Substitutions in a minibinder against an ECF-type sigma factor

The target was a putative RNA polymerase ECF-type sigma factor from Bacteroidota.

Target sequence: MLRFKEVLAGCLKNDNKSKEVVYKSFYGYLMGVVFRYVSDRNDAEELVNDSFIKIFKNLSQFAHPRDEDALTKAFKGWIAKISSRTAIDFIRSRRALVYMDDFTEAEQPITEWNALTKLNVQDILRLLNGLPELHRLVFNLYEIEGYAHDEIAKLLSIPESSSRVYLTRAKQKLRVLYSNTSVGTYGTELI

Starting binder: MPGMWLLLVVIILEIGALTEQGKKMFDFLEKVDQSEEPFSDEDIKELIEIIKKSDLSKSQLKNIRESLVEFFESKGMEKFAEEVEEALK

Folding the sequences together gives this model.
């Protein structure tokens, strides 16, 4: 019924009905993206609304693929990147990210990367909750969001080498927990 | 390559970390994670070989195949996605 290409064209012309269609159609999707970064519903709702302001402001910069199916996928990727950056900026403004203390939040491990949705990733992501927030954040940006280390460094205002170290530490924690699970199955059999 | 490490770790869990093929996959993961070289034709063949030799249920194999195809497509590596789709039917 709704022709998505025409809806986007309306948004470029500042048509309020077209903007409302996009807002309602993608609100839930962006809530899912933002919840990977914050746990408070009020914060998440505010970040999604801030994200839509940025989306509509920058819509002319979105490159349109010709294919209708590719258009929706490309748009979802583009708005997810905007929302992720909006959430990261919020986290940075709330805290000092240069050298972070341990910060324990009751995070729902609802991070669902499409390639991993058919596999049991949730237990792995829960294991990272014991890390300082910046280590966990770098892991999410690199392994889940797909940012390169130089992009992460710019986003978080840290050296690129620090982004690599934070990722390595997150992976080391996971490797140790794997070993404990395997060793627990053996019952510490090399004693 | 962003996302590869986590994907391979989850695949190791499906194969079984203590099995021969799980250990081979772990060695493969360490090799590609530490490599400065791009993911190669030899790498995709090795990945497929380890999975094919694994003792996986039909549903496990299907889930791994679909996850790898989606991953490589998301990276613009359609050649590797097609190789996985074909080889792991």
């Amino acid at each position: 019924m709704l022709r998505f290409k025409e809806v986007l064209a309306g948004c470029l012309k500042n048509d309020n009905k077209s903007k409302e269609v996009v807002y309602k159609s993608f609100y839930g999707y962006l809530m899912g993206v933002v919840f990977r970064y914050v746990s408070d519903r009020n914060d998440a709702e505010e970040l999604v609304n801030d994200s839509f302001i940025k989306i509509f402001k920058n819509l002319s910069q979105f490159a349109h693929p010709r294919d209708e199916d590719a258009l929706t996928k490309a748009f979802k990727g583009w708005i997810a990147k905007i929302s992720s950056r909006t959430a990261i900026d919020f986290i940075r403004s709330r805290r000092a990210l240069v050298y972070m203390d341990d910060f324990t939040e009751a995070e729902q491990p609802i991070t669902e990367w499409n390639a991993l949705t058919k596999l049991n990733v949730q237990d792995i992501l829960r294991l990272l909750n014991g890390l300082p927030e910046l280590h966990r954040l770098v892991f999410n940006l690199y392994e889940i969001e797909g940012y390169a280390h130089d992009e992460i460094a710019k986003l978080l205002s840290i050296p690129e080498s620090s982004s690599r170290v934070y990722l390595t530490r997150a992976k080391q924690k996971l490797r140790v927990l794997y070993s404990n699970t395997s060793v627990g199955t053996y019952g510490t059999e090399l004693i | 390559m962003p996302g590869m490490w986590l994907l391979l770790v989850v695949i190791i869990l499906e194969i079984g970390a203590l099995t021969e093929q799980g250990k081979k996959m772990f060695d493969f993961l360490e090799k590609v994670d530490q490599s400065e070289e791009p993911f190669s034709d030899e790498d995709i063949k090795e990945l497929i070989e380890i999975i094919k030799k694994s003792d996986l249920s039909k549903s496990q194999l299907k889930n791994i195949r679909e996850s790898l195809v989606e991953f490589f497509e998301s990276k613009g590596m359609e050649k590797f996605a097609e190789e996985v789709e074909e080889a792991l039917k």

All structures and binding effects here were computed, and none was tested experimentally.

1. For the binder carrying P2->K, predicted association was disfavored relative to the starting design, which remained the working design. The loop proline had rested against target Y142 and G146. The mutant could not be placed reliably, so the cause was unclear.

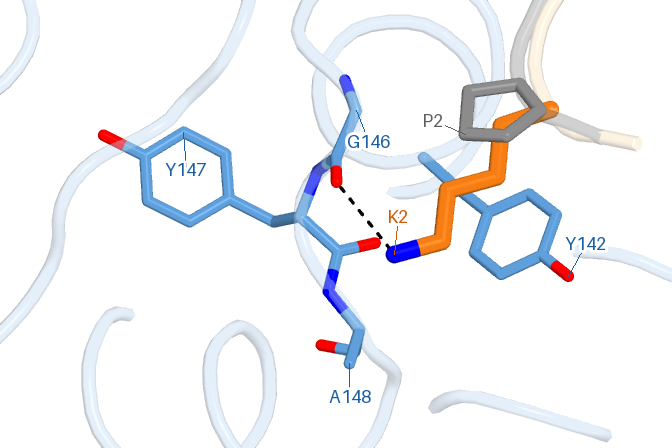
P2->K near target Y142 and G146, with the old side chain gray, the new one orange and target residues blue. The close-ups each come from a single predicted structure, whose polar contacts are dashed; only those that persist from model to model count as bonds in the text.

2. With I11->M + E30->I + S67->D, the modeled interaction was undermined. I11 had grazed target L119, E30 had formed a salt bridge with target R175, and S67 had hydrogen-bonded to the target's A115 backbone. No dependable complex emerged, but isoleucine's inability to form that bridge may have contributed.

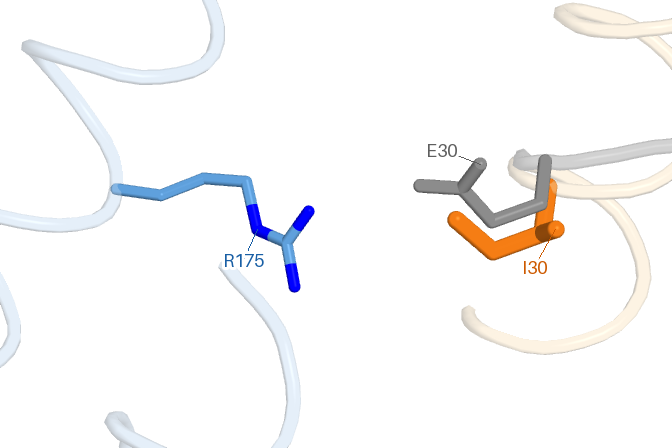
E30->I beside target R175.

3. With L18->D, affinity was expected to increase, and this mutant became the working design. The loop leucine had packed against target Y186, whereas aspartate only brushed it, and binder V9 lost contact with target Y178. The contacts did not explain the gain.

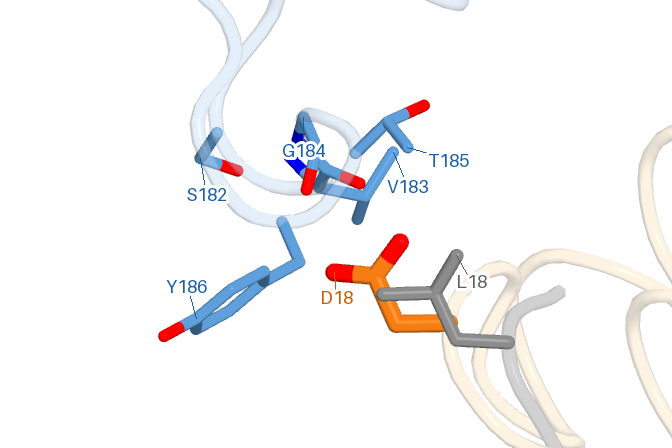
L18->D beside target S182 through Y186.

4. The L6->A + V10->L + E30->M form was predicted to grip the target less tightly. In helix 1, A6 still touched target F139 and E143 but lost W113, L116 and I124, although the larger L10 picked up the last two. M30 lay against target R175 without a salt bridge. Lost packing or lost charge pairing could have been responsible.

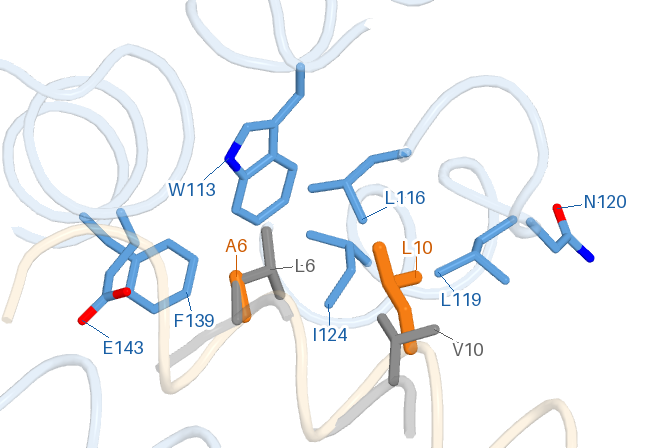
L6->A + V10->L among target L116, L119, I124 and F139.

5. For L6->A alone, computed association was strongly disfavored relative to the working design, and no convincing binding mode emerged. Leucine had reached target W113, L116, I124 and F139, so this version of helix 1 apparently depended on its hydrophobic bulk.

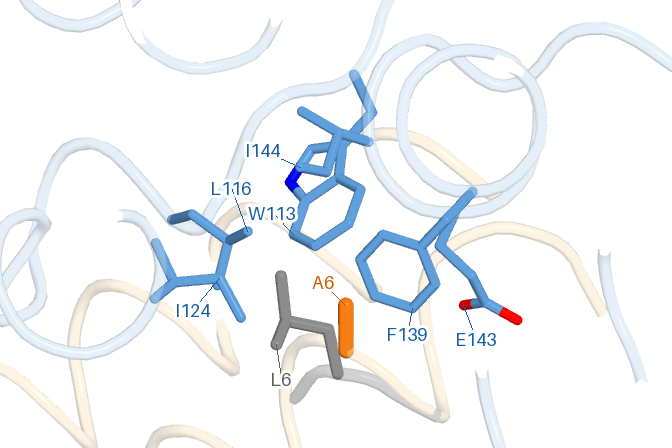
L6->A among target W113, L116, I124 and F139.

6. Due to L6->Q + E14->L + S74->A, the predicted interaction was severely undermined, leaving the binder's placement uncertain. E14 had packed against target L119, while S74 had no lasting contact. Bringing a polar amide to the hydrophobic patch around binder position 6 was a plausible cause, though not isolated.

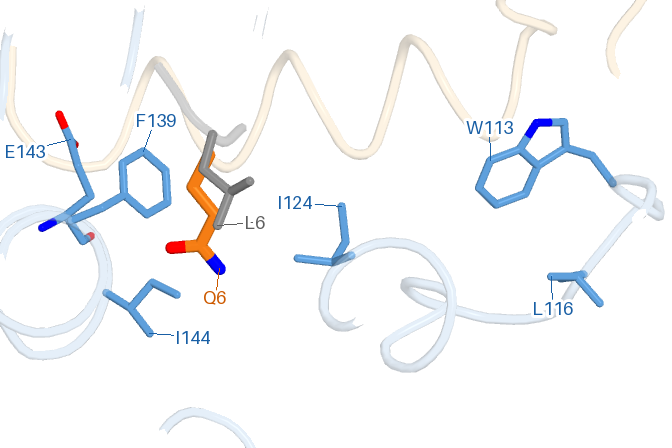
L6->Q among target W113, L116, I124 and F139.

7. With G3->Y + D33->Y + E66->S, affinity was expected to fall sharply. The G3 backbone had hydrogen-bonded to target E143, D33 had paired with target K171 and R175, and E66 with target K118. The mutant gave no trustworthy arrangement, but removing acids opposite these basic residues probably hurt.

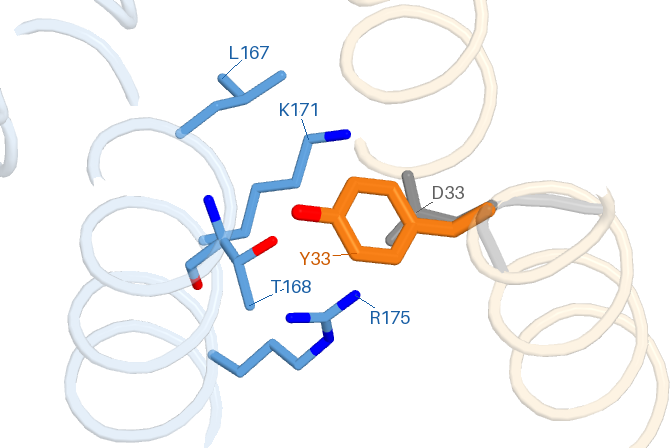
D33->Y, overlaid on the earlier design's pose, near target K171 and R175.

8. The L6->N + I12->L + K75->R form was predicted to hold the target far less tightly, with no well-defined complex. I12 had only skimmed target Y178, and K75 had no stable partner. Suspicion therefore fell on the short, polar asparagine replacing a leucine surrounded by hydrophobic target residues.

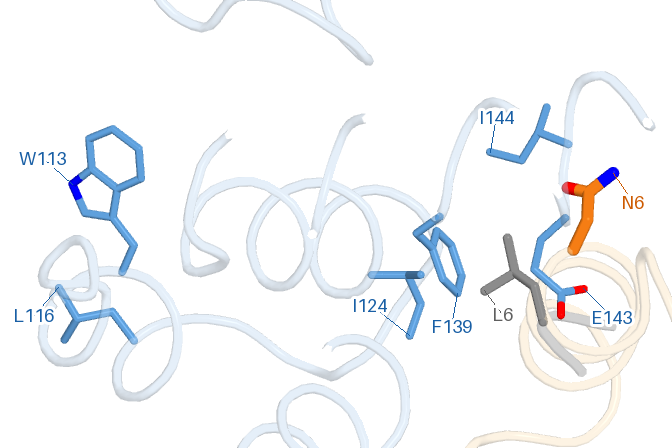
L6->N among target W113, L116, I124 and F139.

9. For the binder carrying W5->F + L6->A + I12->A, predicted association was strongly favored, and all three substitutions entered the working design. F5 kept target F139 and K171 but released L174 and R175, while A6 sat against target F139 and E143. A12 packed against target Y178 and hydrogen-bonded to it through its own backbone. Binder V10 traded target V121 for L116 and I124. Since L6->A alone had been harmful, the smaller side chains may together have let helix 1 settle differently.

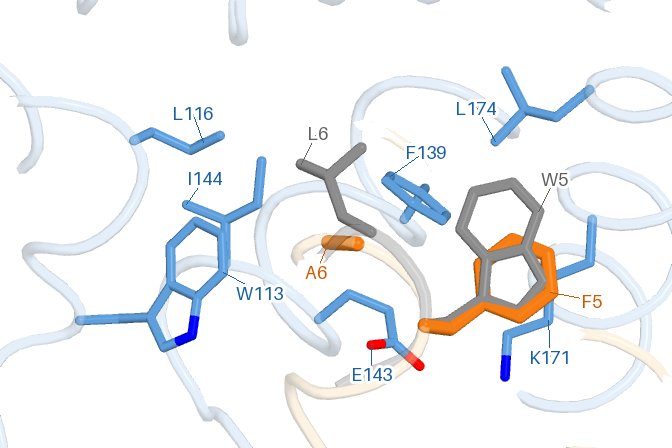
W5->F + L6->A near target F139, E143 and K171.

10. Due to L13->E + K23->R + F71->Y, the modeled interaction was greatly weakened, and the mutant could not be positioned with confidence. L13 had nestled against target D123, L127 and Y178, whereas K23 and F71 had made little or no steady contact. Glutamate probably suited neither the hydrophobic L127 nor the acidic D123.

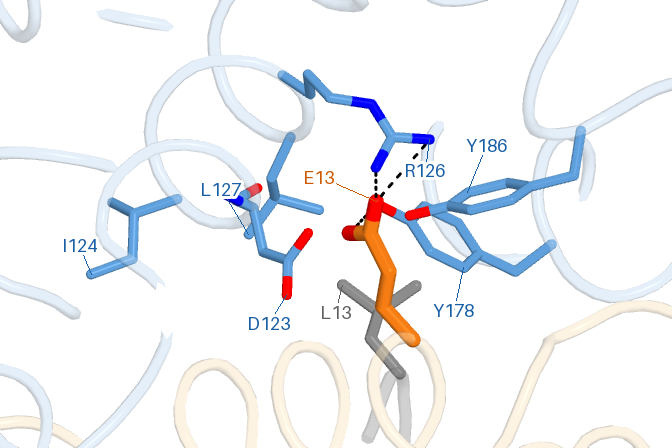
L13->E near target D123, L127 and Y178.

11. With S67->V, affinity was expected to stay about the same, so the working design kept serine. In helix 4, valine gave up the hydrogen bond to the target's A115 backbone but added packing against target L116 and K118. The two effects may have canceled.

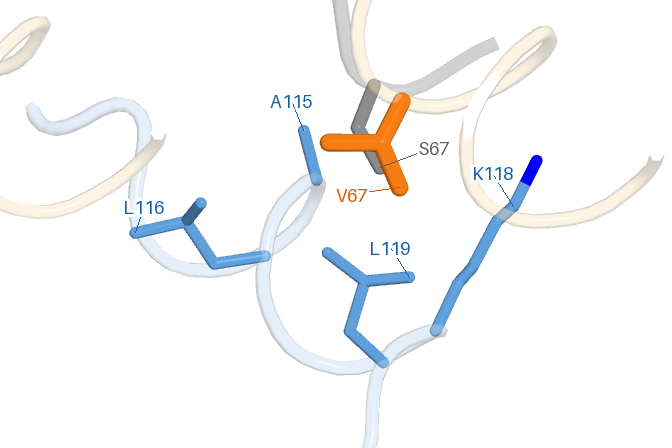
S67->V beside target A115, L116, K118 and L119.

12. The F5->E + I11->V + A17->S form was predicted to grip much less tightly. E5 still touched target F139 and K171, but now also lay against the acidic E143. V11 lost a light contact with target L119, and S17 gained a backbone hydrogen bond to target Y178. Swapping an aromatic ring for a carboxylate beside E143 seemed the likeliest liability.

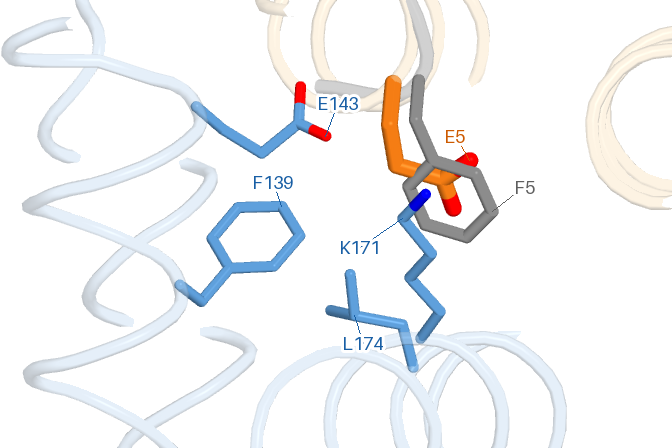
F5->E among target F139, E143, K171 and L174.

13. For V9->S + S67->D + F71->L, computed association was heavily disfavored. S9 left target I124 to hydrogen-bond with Y178, D67 bonded to the target backbone at K118 and L119, and L71 made no steady contact. The binder shifted, and its A12 lost target Y178, suggesting that the new polar bonds did not compensate for the disturbed packing.

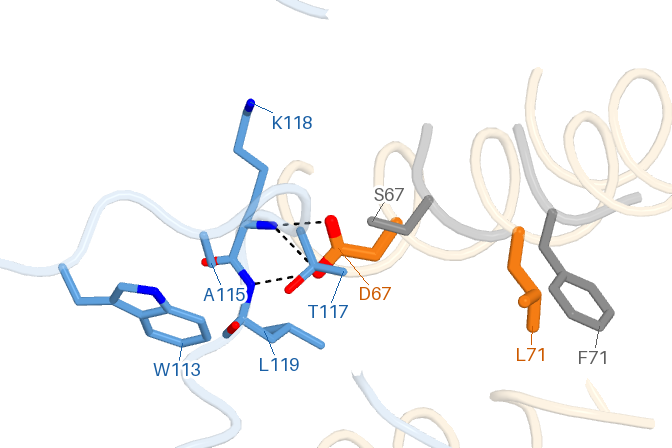
S67->D + F71->L near target A115, K118 and L119.

14. Due to P2->K + L7->I + S67->A, the predicted interaction was reinforced, and this mutant became the working design. K2 packed against target Y142 and G146 and hydrogen-bonded to the backbone of G146 and Y147, which proline's side chain cannot do. I7 added target L116, while A67 kept only target L119. Lysine had fared poorly alone in the starting design, so any benefit from it apparently depended on the surrounding sequence.

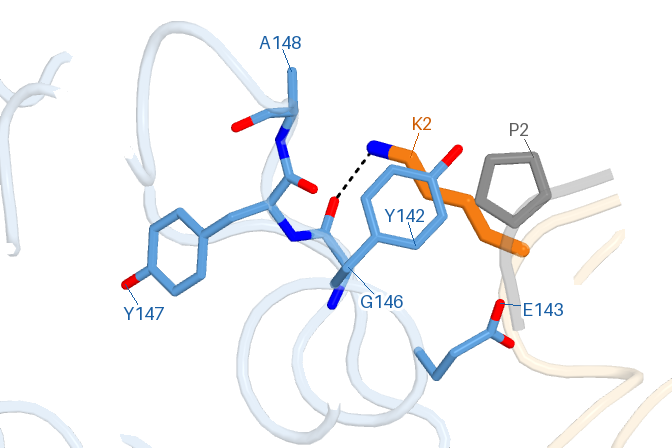
P2->K near target Y142, G146 and Y147.

15. With I11->V, predicted affinity stayed roughly level, and the substitution was not kept. The shorter valine only grazed target L119, but binder I64 gained contact with that residue, perhaps making up the difference.

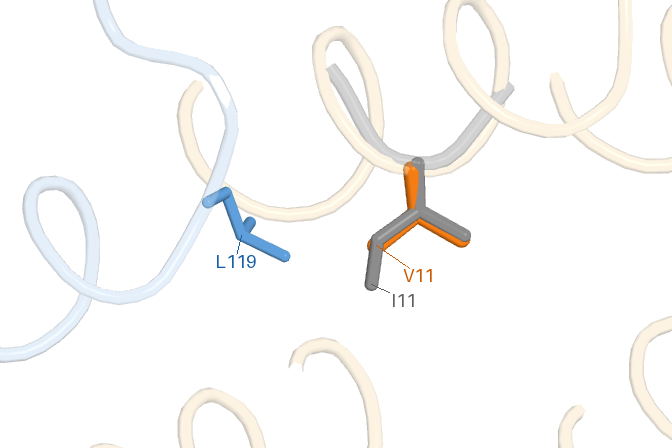
I11->V beside target L119.

16. The I7->L + I11->V + A12->L form was modeled as gripping less tightly. L7 lost target A115, V11 loosened against target L119, and L12 touched target Y178 without the backbone hydrogen bond. Binder G22 also lost its bond to Y178, so extra bulk at position 12 may have prevented a close approach. New salt bridges elsewhere did not rescue the mutant.

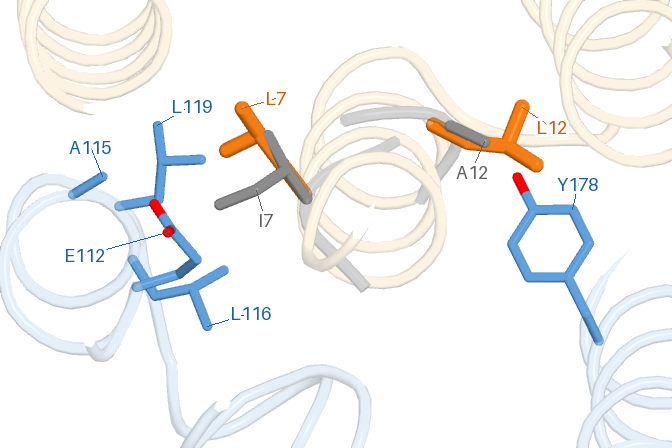
I7->L + A12->L near target A115, L116 and Y178.

The best design overall was mutant 14, carrying P2->K + W5->F + L6->A + L7->I + I12->A + L18->D + S67->A, with far better predicted binding than the start.

Final sequence: MKGMFAILVVIALEIGADTEQGKKMFDFLEKVDQSEEPFSDEDIKELIEIIKKSDLSKSQLKNIREALVEFFESKGMEKFAEEVEEALK

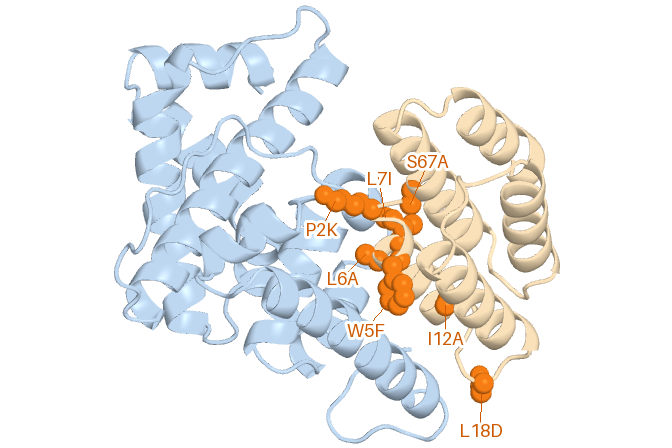
The final complex, with the target pale blue, the binder pale orange and side chains that differ from the start as orange spheres.

Against this target, the predictions favored a closely fitted, hydrophobic helix 1. That meant an aromatic F5 against target F139, K171 and L174, aliphatic I7, V10 and I11 across target L116, L119 and I124, and L13 against target L127 and Y178. Alanines at binder positions 6 and 12 were favored as a package with F5, whereas shrinking position 6 alone was costly.

Around that core, the favored design had K2 bonding to the target backbone at G146 and Y147, aspartate at loop position 18, and helix 2 acids D27, E30 and D33 facing target R175 and K171. Binder position 67 accepted small, uncharged side chains. The predictions argued against polar replacements at binder positions 5, 6, 9 and 13, aspartate at 67, renewed bulk at 12, and removing the acids at 30 or 33, although each of those warnings came from mutants with several substitutions.